Mutational analysis of a minibinder against a lipocalin-like protein

Target, a lipocalin-like protein from Winogradskyella wandonensis: MKFRFLVFLLLSQFSFSQNQLNKTLVGDWQYVGTYDLSNNKIDDKLYNNRKITSRIISYKSDSTYISETKYVRKKSKKYYGRWEFSKDSLKLLQATNLKKSKYRNYPFKKMVIKGEKFTRFFEYHIITLTKYRLVLFDDFHKHKLVYNKVN

Starting 92-residue minibinder: SSFFEGQGPLSNEQLKNLVEILRELLKELIEGEPFDSQDGRFFYQMASQAPPEIKNDPEMQEILRKAKAGEAITQEELEYALRKVEEYLASQ

Predicted complex (target, then binder):
Amino acid sequence: MKFRFLVFLLLSQFSFSQNQLNKTLVGDWQYVGTYDLSNNKIDDKLYNNRKITSRIISYKSDSTYISETKYVRKKSKKYYGRWEFSKDSLKLLQATNLKKSKYRNYPFKKMVIKGEKFTRFFEYHIITLTKYRLVLFDDFHKHKLVYNKVN
Amino acid sequence: SSFFEGQGPLSNEQLKNLVEILRELLKELIEGEPFDSQDGRFFYQMASQAPPEIKNDPEMQEILRKAKAGEAITQEELEYALRKVEEYLASQ
């Protein structure tokens, strides 16, 4: 009984973790909200109190992503970049490029991937990743970011 | 993370370049460009490495606390930050 249970646990962890995370993450995710550690919903109101009408992150199978946030005046803000899981598969890593030429004298280290320069790097702990739901922990703000899969 | 934390002390020229980037970011925010939590992290990273005349200012410290906490930063606070940044650049 213990031996069969242990073998089953080891096989299930090994088999599912190798490719399952990639298949599950790839696709479009609709932002639901940001929550604190007590699960209270937090408004993302850093400036001008503009209401978000939608936010979608599209993770692509080529390890790129696009994130688009729309606001009540239909002006949108887009981020482009690359994603990968950490070696232990516990974190989602995102590198966002700075496309504006005004940042050319950026004083911090840069990473160049496929000819593009990346200067914004984010690490999110994965709390939940299912075919329906993505919950990321932003350790910088101590917030949970919640998304639902879009079909 | 290591790419920011592994950057040793900035030279005076690097500090001036950082403050010029911060000025441009503040102008965009004051003009009503959308500002979300990723922008808040970027602002925090730039401003926390700013020269002491900027980063140690008590009102700037409150703005930095808000940026890290994900709290709303007011138009008046952004304009204050821009004035501090422009005063520094004018003194260089």

The site on the target combined aromatic residues, including Tyr103, Tyr106, Phe108, Phe122 and Phe140, with basic ones, including Arg55, Lys77, Lys102 and Arg120. The binder met it mainly through helices 1 and 2 and the loop between them. All structures and binding effects described here were predicted, not measured.

Each mutant was made from the incumbent, the best design up to that point, and its mutations were carried forward only if it became the new incumbent. Residues below belong to the binder unless assigned to the target.

Gly6→Glu/Tyr44→Leu changed a loop glycine that grazed target Lys109 and a helix 2 tyrosine resting on target Phe140. In the model, the pair made the binder less sticky toward the target. No reliable pose emerged; the missing ring may have mattered, but neither mutation was tested alone.

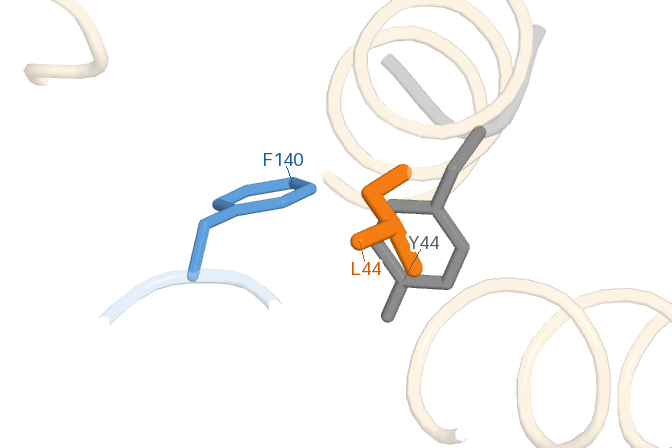
Tyr44→Leu beside target Phe140, with the old side chain gray, the new one orange and the target residue blue. Each close-up shows one of several predicted models, with close polar atoms joined by dashes; the text follows the consensus of the predictions, so the two can differ.

Asp39→Val replaced a helix 2 carboxylate that formed salt bridges with target Lys77 and Arg120 and a hydrogen bond with target Tyr79. The mutant lost a great deal of predicted affinity and could not be placed with confidence. Valine can make none of those bonds, so this basic patch probably needed an acidic partner.

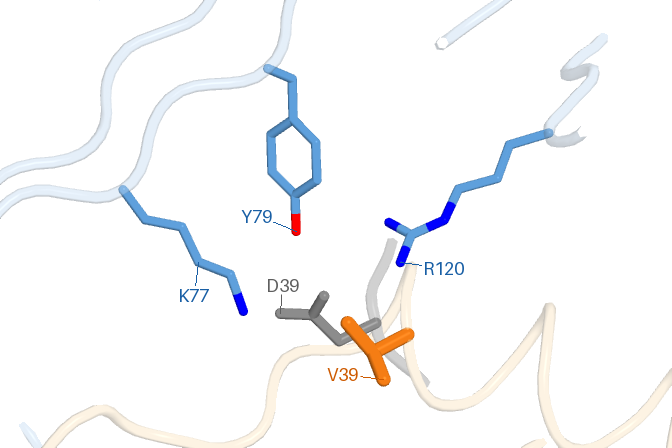
Asp39→Val, laid onto the earlier pose, with target Lys77, Tyr79 and Arg120.

Gln45→Phe altered a helix 2 residue with no lasting target contact. In silico, affinity improved, and the mutant became the incumbent. Phe45 lay against target Phe140, plausibly burying more nonpolar surface. The pose also shifted, with Asp36 trading its salt bridge to target Arg55 for one to target Lys77.

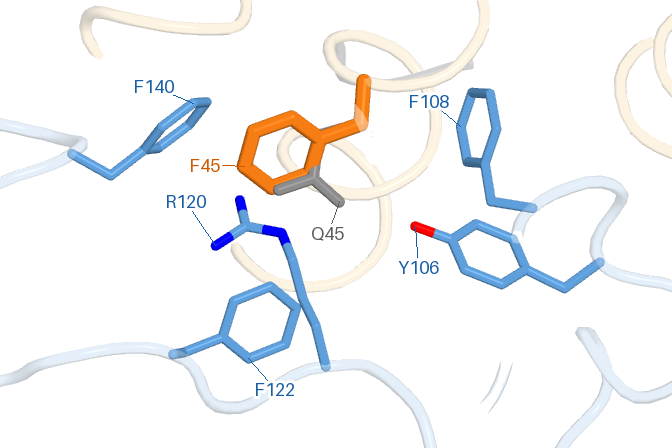
Gln45→Phe among target Tyr106, Phe108, Phe122 and Phe140.

Leu10→Lys/Leu25→Lys exchanged a loop leucine touching target Phe108 and a helix 1 leucine touching target Lys102. The pair greatly worsened predicted binding and left no dependable pose. Added positive charge probably suited neither the aromatic ring nor the basic surface.

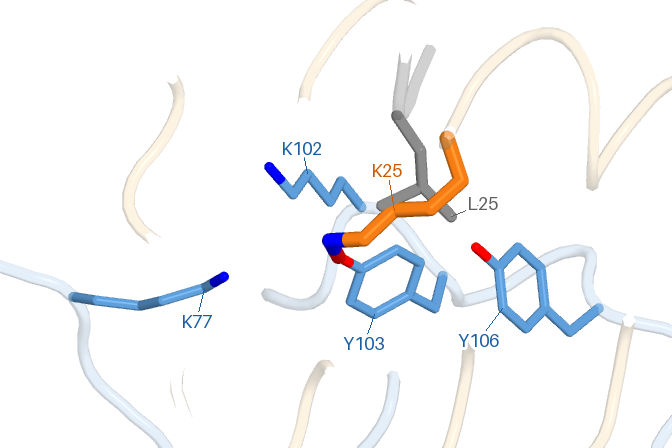
Leu25→Lys near target Lys77, Lys102, Tyr103 and Tyr106.

Met46→Trp enlarged a helix 2 side chain lying across target Tyr106, Pro107 and Phe108. It rendered the modelled binder far less sticky. Of those partners, Trp46 kept only target Phe108, and in the shifted pose Glu28 and Asp39 lost their salt bridges to target Lys102. The rigid indole was probably too bulky for a space that flexible methionine fitted.

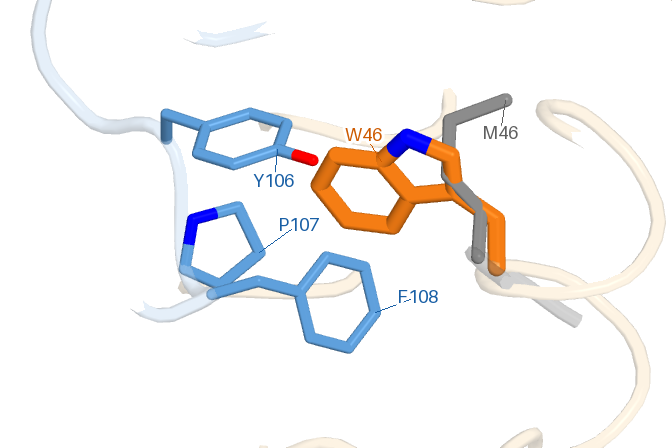
Met46→Trp with target Tyr106, Pro107 and Phe108.

Ser37→Glu/Lys68→Arg changed a helix 2 serine against target Tyr47 and a helix 4 lysine against target Phe140. The mutant gained predicted affinity and became the incumbent. Both contacts persisted, while Glu37 added a salt bridge to target Arg55 and Arg68 a hydrogen bond to the backbone of target Phe140. Either new bond could have contributed.

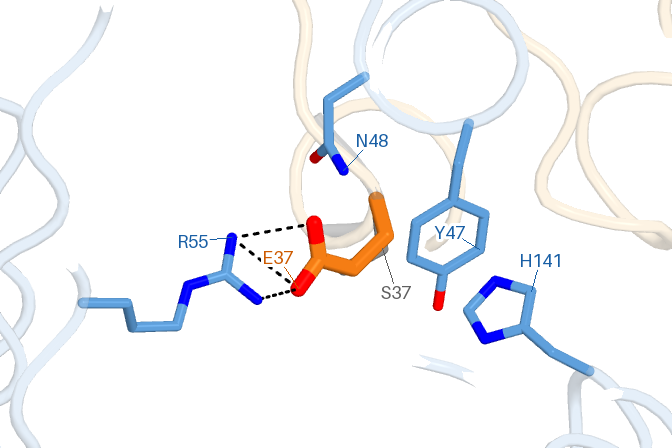
Ser37→Glu with target Tyr47, Asn48, Arg55 and His141.

Asp39→Pro/Phe42→Leu replaced the partner of target Lys77 and a helix 2 ring contacting target Leu98, Tyr103 and Tyr106. Computed affinity fell far below the incumbent's, and the pose was uncertain. Proline removed the charge and may have distorted the helix; leucine's share was unresolved.

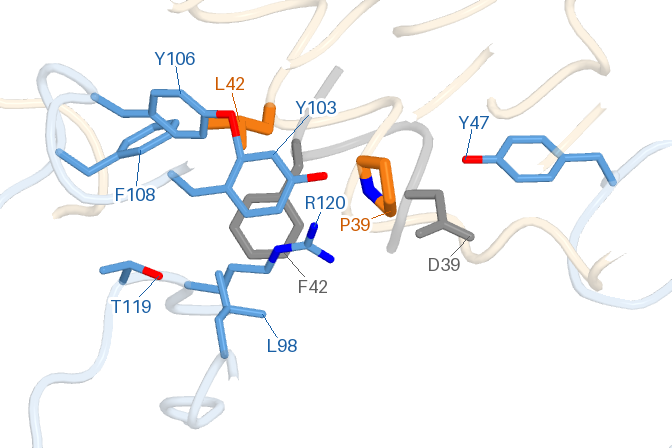
Asp39→Pro/Phe42→Leu near target Leu98, Tyr103, Tyr106 and Arg120.

Phe3→Gln/Phe4→Met changed two N-terminal loop residues that only brushed target Phe122 and Thr119, respectively. The pair left predicted binding about the same. Gln3 met target Phe121, Phe122 and Glu123, and Met4 met target Thr119 and Phe122, suggesting that extra contact from this tail was worth little.

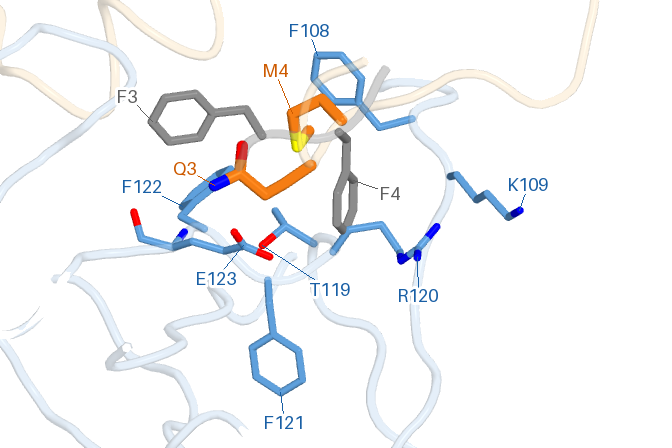
Phe3→Gln/Phe4→Met with target Thr119, Phe121, Phe122 and Glu123.

Phe4→Leu changed only the ring that skimmed target Thr119. The modelled binder was about as sticky as before. Leu4 held no steady contact, consistent with a peripheral position.

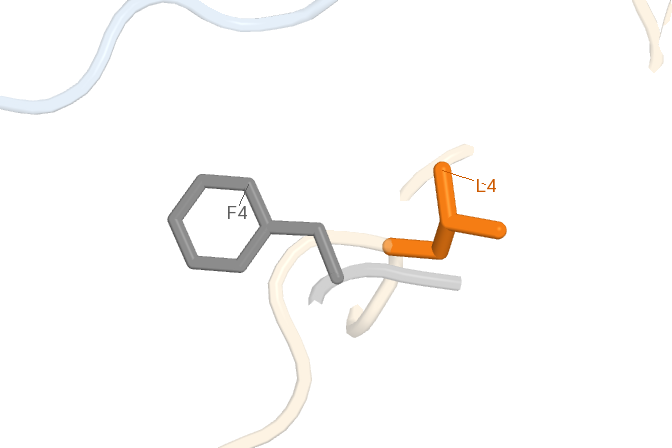
Phe4→Leu, with the old binder laid onto the new pose and no target residue close enough to draw.

Leu25→Phe/Pro34→Ser altered the leucine beside target Lys102 and a loop proline against target Tyr71 and Lys77. The mutant roughly kept its predicted affinity and was not retained. Phe25 reached target Leu98 instead. Ser34 preserved proline's backbone hydrogen bond to target Lys77, a bond that apparently did not require the ring.

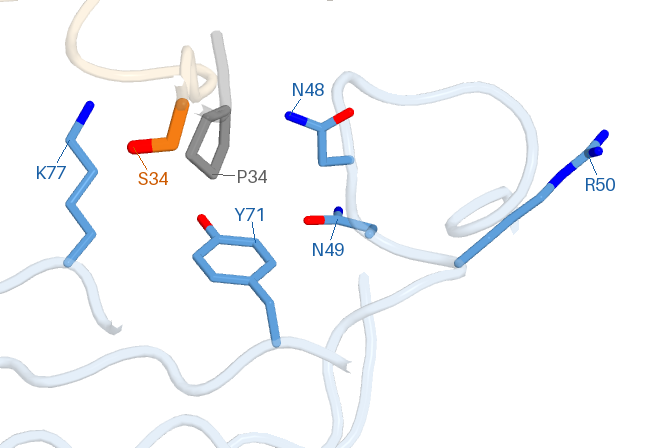
Pro34→Ser with target Arg50, Tyr71 and Lys77.

Asp36→Ala trimmed a loop residue that lay against target Lys77 and Tyr79 and hydrogen-bonded to the latter. In silico, affinity declined relative to the incumbent. Ala36 made only glancing contacts, suggesting that the carboxylate had helped secure the loop.

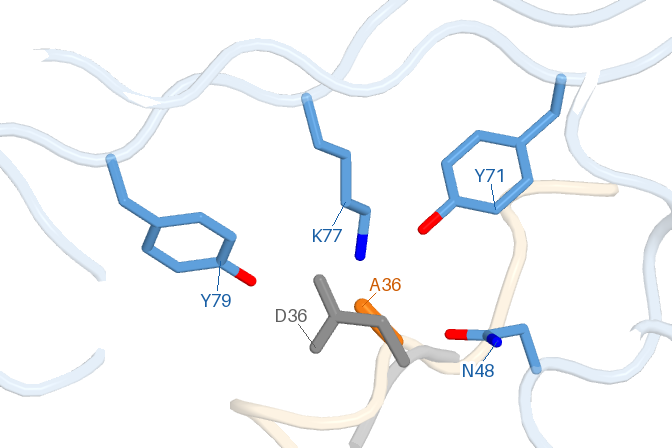
Asp36→Ala with target Asn48, Tyr71, Lys77 and Tyr79.

Asp39→Leu/Phe42→Val changed the aspartate paired with target Lys77 and the ring against target Leu98, Tyr103 and Tyr106. Together they sharply worsened predicted binding. In a shifted pose, Leu39 touched target Tyr103, and Val42 touched target Tyr106, Phe108 and Phe121. Nonpolar contact apparently could not replace the salt bridge, although the smaller residue 42 may also have cost something.

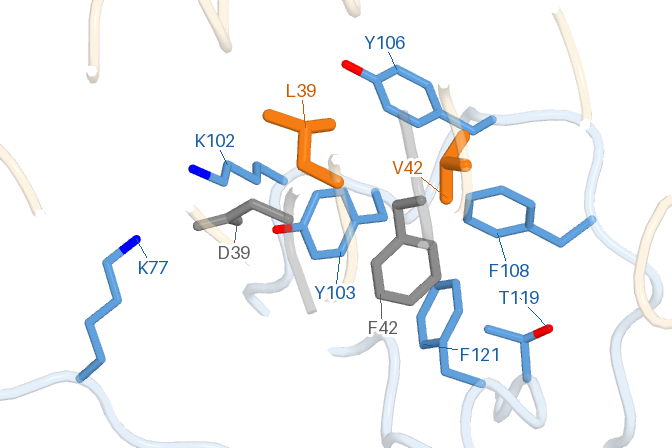
Asp39→Leu/Phe42→Val with target Lys77, Tyr103, Tyr106, Phe108 and Phe121.

Ile30→Glu/Gln49→His changed a helix 1 residue without steady target contact and a helix 2 residue on target Phe108. The pair made the modelled binder stickier, and this mutant became the incumbent. Glu30 still had no steady partner, His49 stayed on target Phe108, and Glu24 gained a salt bridge to target Arg104. Ring-to-ring packing or a more negative charge near a basic site may have helped.

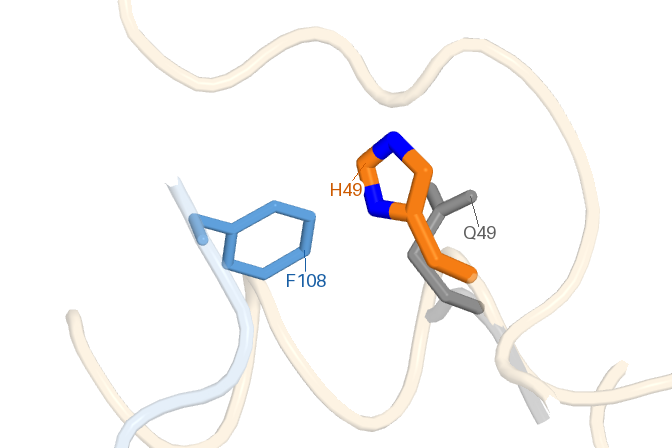
Gln49→His beside target Phe108.

Pro34→Ala/Phe42→Met/Ala72→Glu replaced the proline on target Tyr71, Lys74 and Lys77, the ring on target Tyr103, Tyr106 and Thr119, and a loop alanine grazing target Tyr47. The mutant gained predicted affinity and took over as incumbent. Ala34 kept the backbone bond to target Lys77, Met42 kept the ring's partners, and Glu72 met target Arg50. The backbones of Glu31 and Phe35 gained hydrogen bonds to target Lys75 and Arg50, respectively. The loop may have settled more favorably, but no single mutation could be credited.

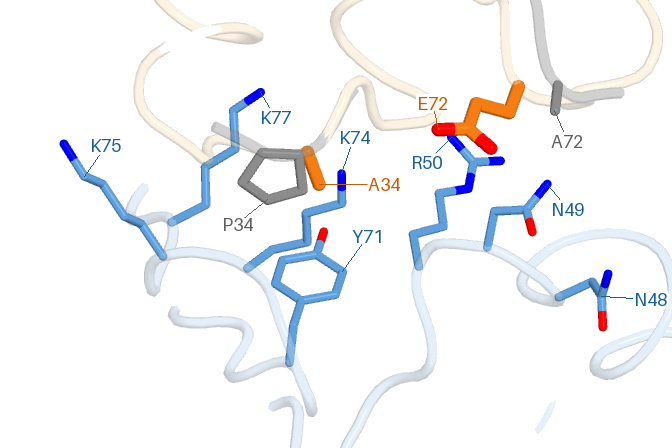
Pro34→Ala/Ala72→Glu with target Arg50, Tyr71, Lys74, Lys75 and Lys77.

Glu24→Asp/Met42→Ser/Glu72→Gln altered the helix 1 partner of target Arg104, the methionine on target Tyr103, Tyr106 and Thr119, and the glutamate on target Arg50. Computed affinity fell below the incumbent's. Asp24 lost the salt bridge, Ser42 reached only target Tyr103, and Gln72 moved to target Tyr47. Shorter reach at positions 24 and 42 was a plausible cause.

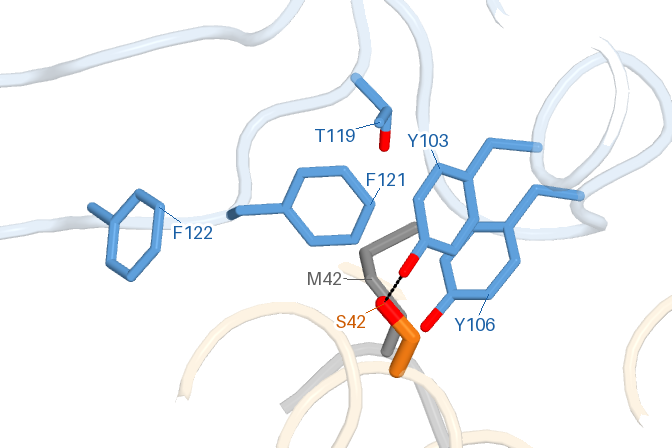
Met42→Ser with target Tyr103, Tyr106 and Thr119.

Asp36→Tyr/Glu37→Asp/Arg41→Leu changed residues around the start of helix 2 that formed salt bridges with target Lys77, Arg55 and Asp138, respectively. The combination severely weakened predicted binding, and no trustworthy pose remained. Removing two charges and shortening another side chain probably disrupted this polar network.

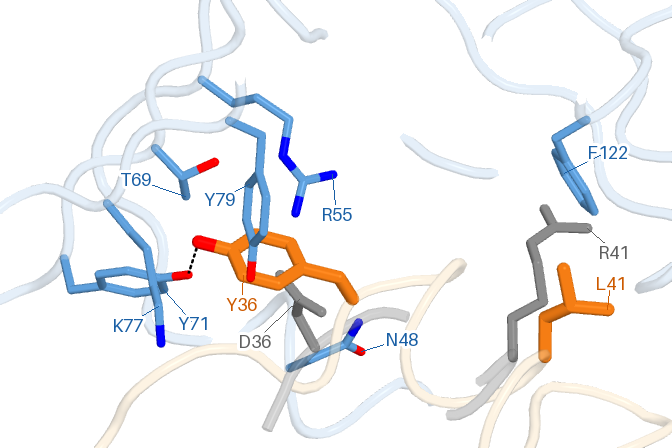
Asp36→Tyr/Arg41→Leu near target Arg55, Lys77, Tyr79 and Phe122.

Phe3→Leu/Glu24→Leu/Arg41→Asn replaced a ring on target Arg120 and Phe121, the partner of target Arg104, and an arginine engaging target Phe122, Tyr124, Asp138 and Phe140. The modelled binder became less sticky. Leu3 touched target Arg120 and Phe122, and Leu24 touched target Lys102. Asn41 stayed on target Phe140 and hydrogen-bonded to target His141, which probably did not offset the salt bridges lost at positions 24 and 41.

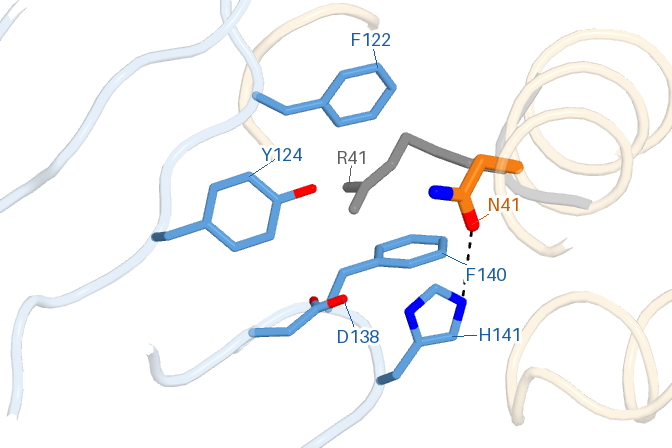
Arg41→Asn with target Phe122, Tyr124, Asp138, Phe140 and His141.

Phe3→Glu/Gly32→Ile/Phe45→Gln changed the ring on target Arg120 and Phe121, a loop glycine backbone-bonded to target Lys75, and the ring amid target Phe108, Phe122 and Phe140. The mutant lost much of its predicted affinity. The pose shifted: Glu3 merely grazed target Phe108, Ile32 lay on target Lys74 and Lys75 without the backbone bond, and Gln45 met target Tyr106 and Phe108. Losing Phe45 probably contributed, given its earlier benefit alone.

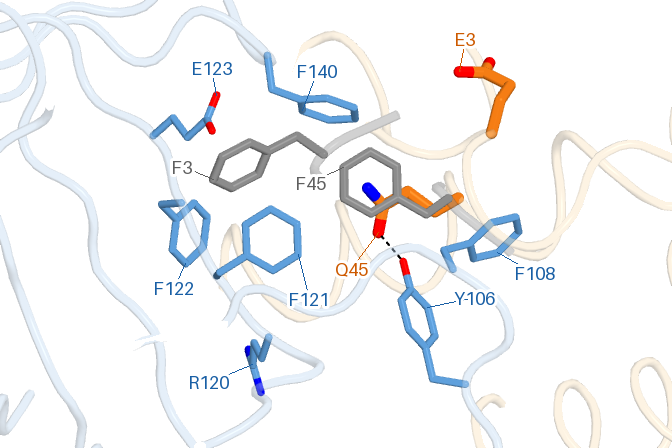
Phe3→Glu/Phe45→Gln with target Tyr106, Phe108, Phe122 and Phe140.

The best design overall carried Pro34→Ala/Ile30→Glu/Ser37→Glu/Phe42→Met/Gln45→Phe/Gln49→His/Lys68→Arg/Ala72→Glu. It was predicted to bind far better than the starting design, and its interface was modelled with confidence.

Final sequence: SSFFEGQGPLSNEQLKNLVEILRELLKELEEGEAFDEQDGRMFYFMASHAPPEIKNDPEMQEILRKARAGEEITQEELEYALRKVEEYLASQ

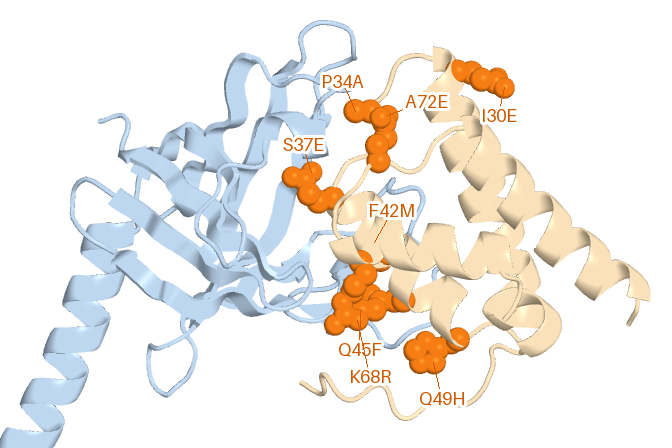
The final complex, with the target pale blue, the binder pale orange and side chains that differ from the start as orange spheres.

Overall, the predictions favored acidic side chains facing the target's basic residues. The clearest cases were Asp39, paired with target Lys77 and Lys102, and Asp36, bonded to target Lys77 and Tyr79. Combined mutations also supported Glu37 opposite target Arg55, Glu24 opposite target Arg104, and the oppositely charged Arg41 reaching target Asp138.

On the aromatic surface, the predictions favored phenylalanine at position 45, amid target Phe108, Phe122 and Phe140, and flexible methionine at 46. Position 42 accommodated methionine or phenylalanine against target Tyr103 and Tyr106. His49, Arg68 and Glu72 made further contacts, though each was introduced only alongside other mutations, while position 4 was tolerant. The changes to avoid, by these predictions, were removing the carboxylate at 36 or 39, placing tryptophan at 46 and, on less direct evidence, shortening residues 41 and 42 or putting lysines at 10 and 25.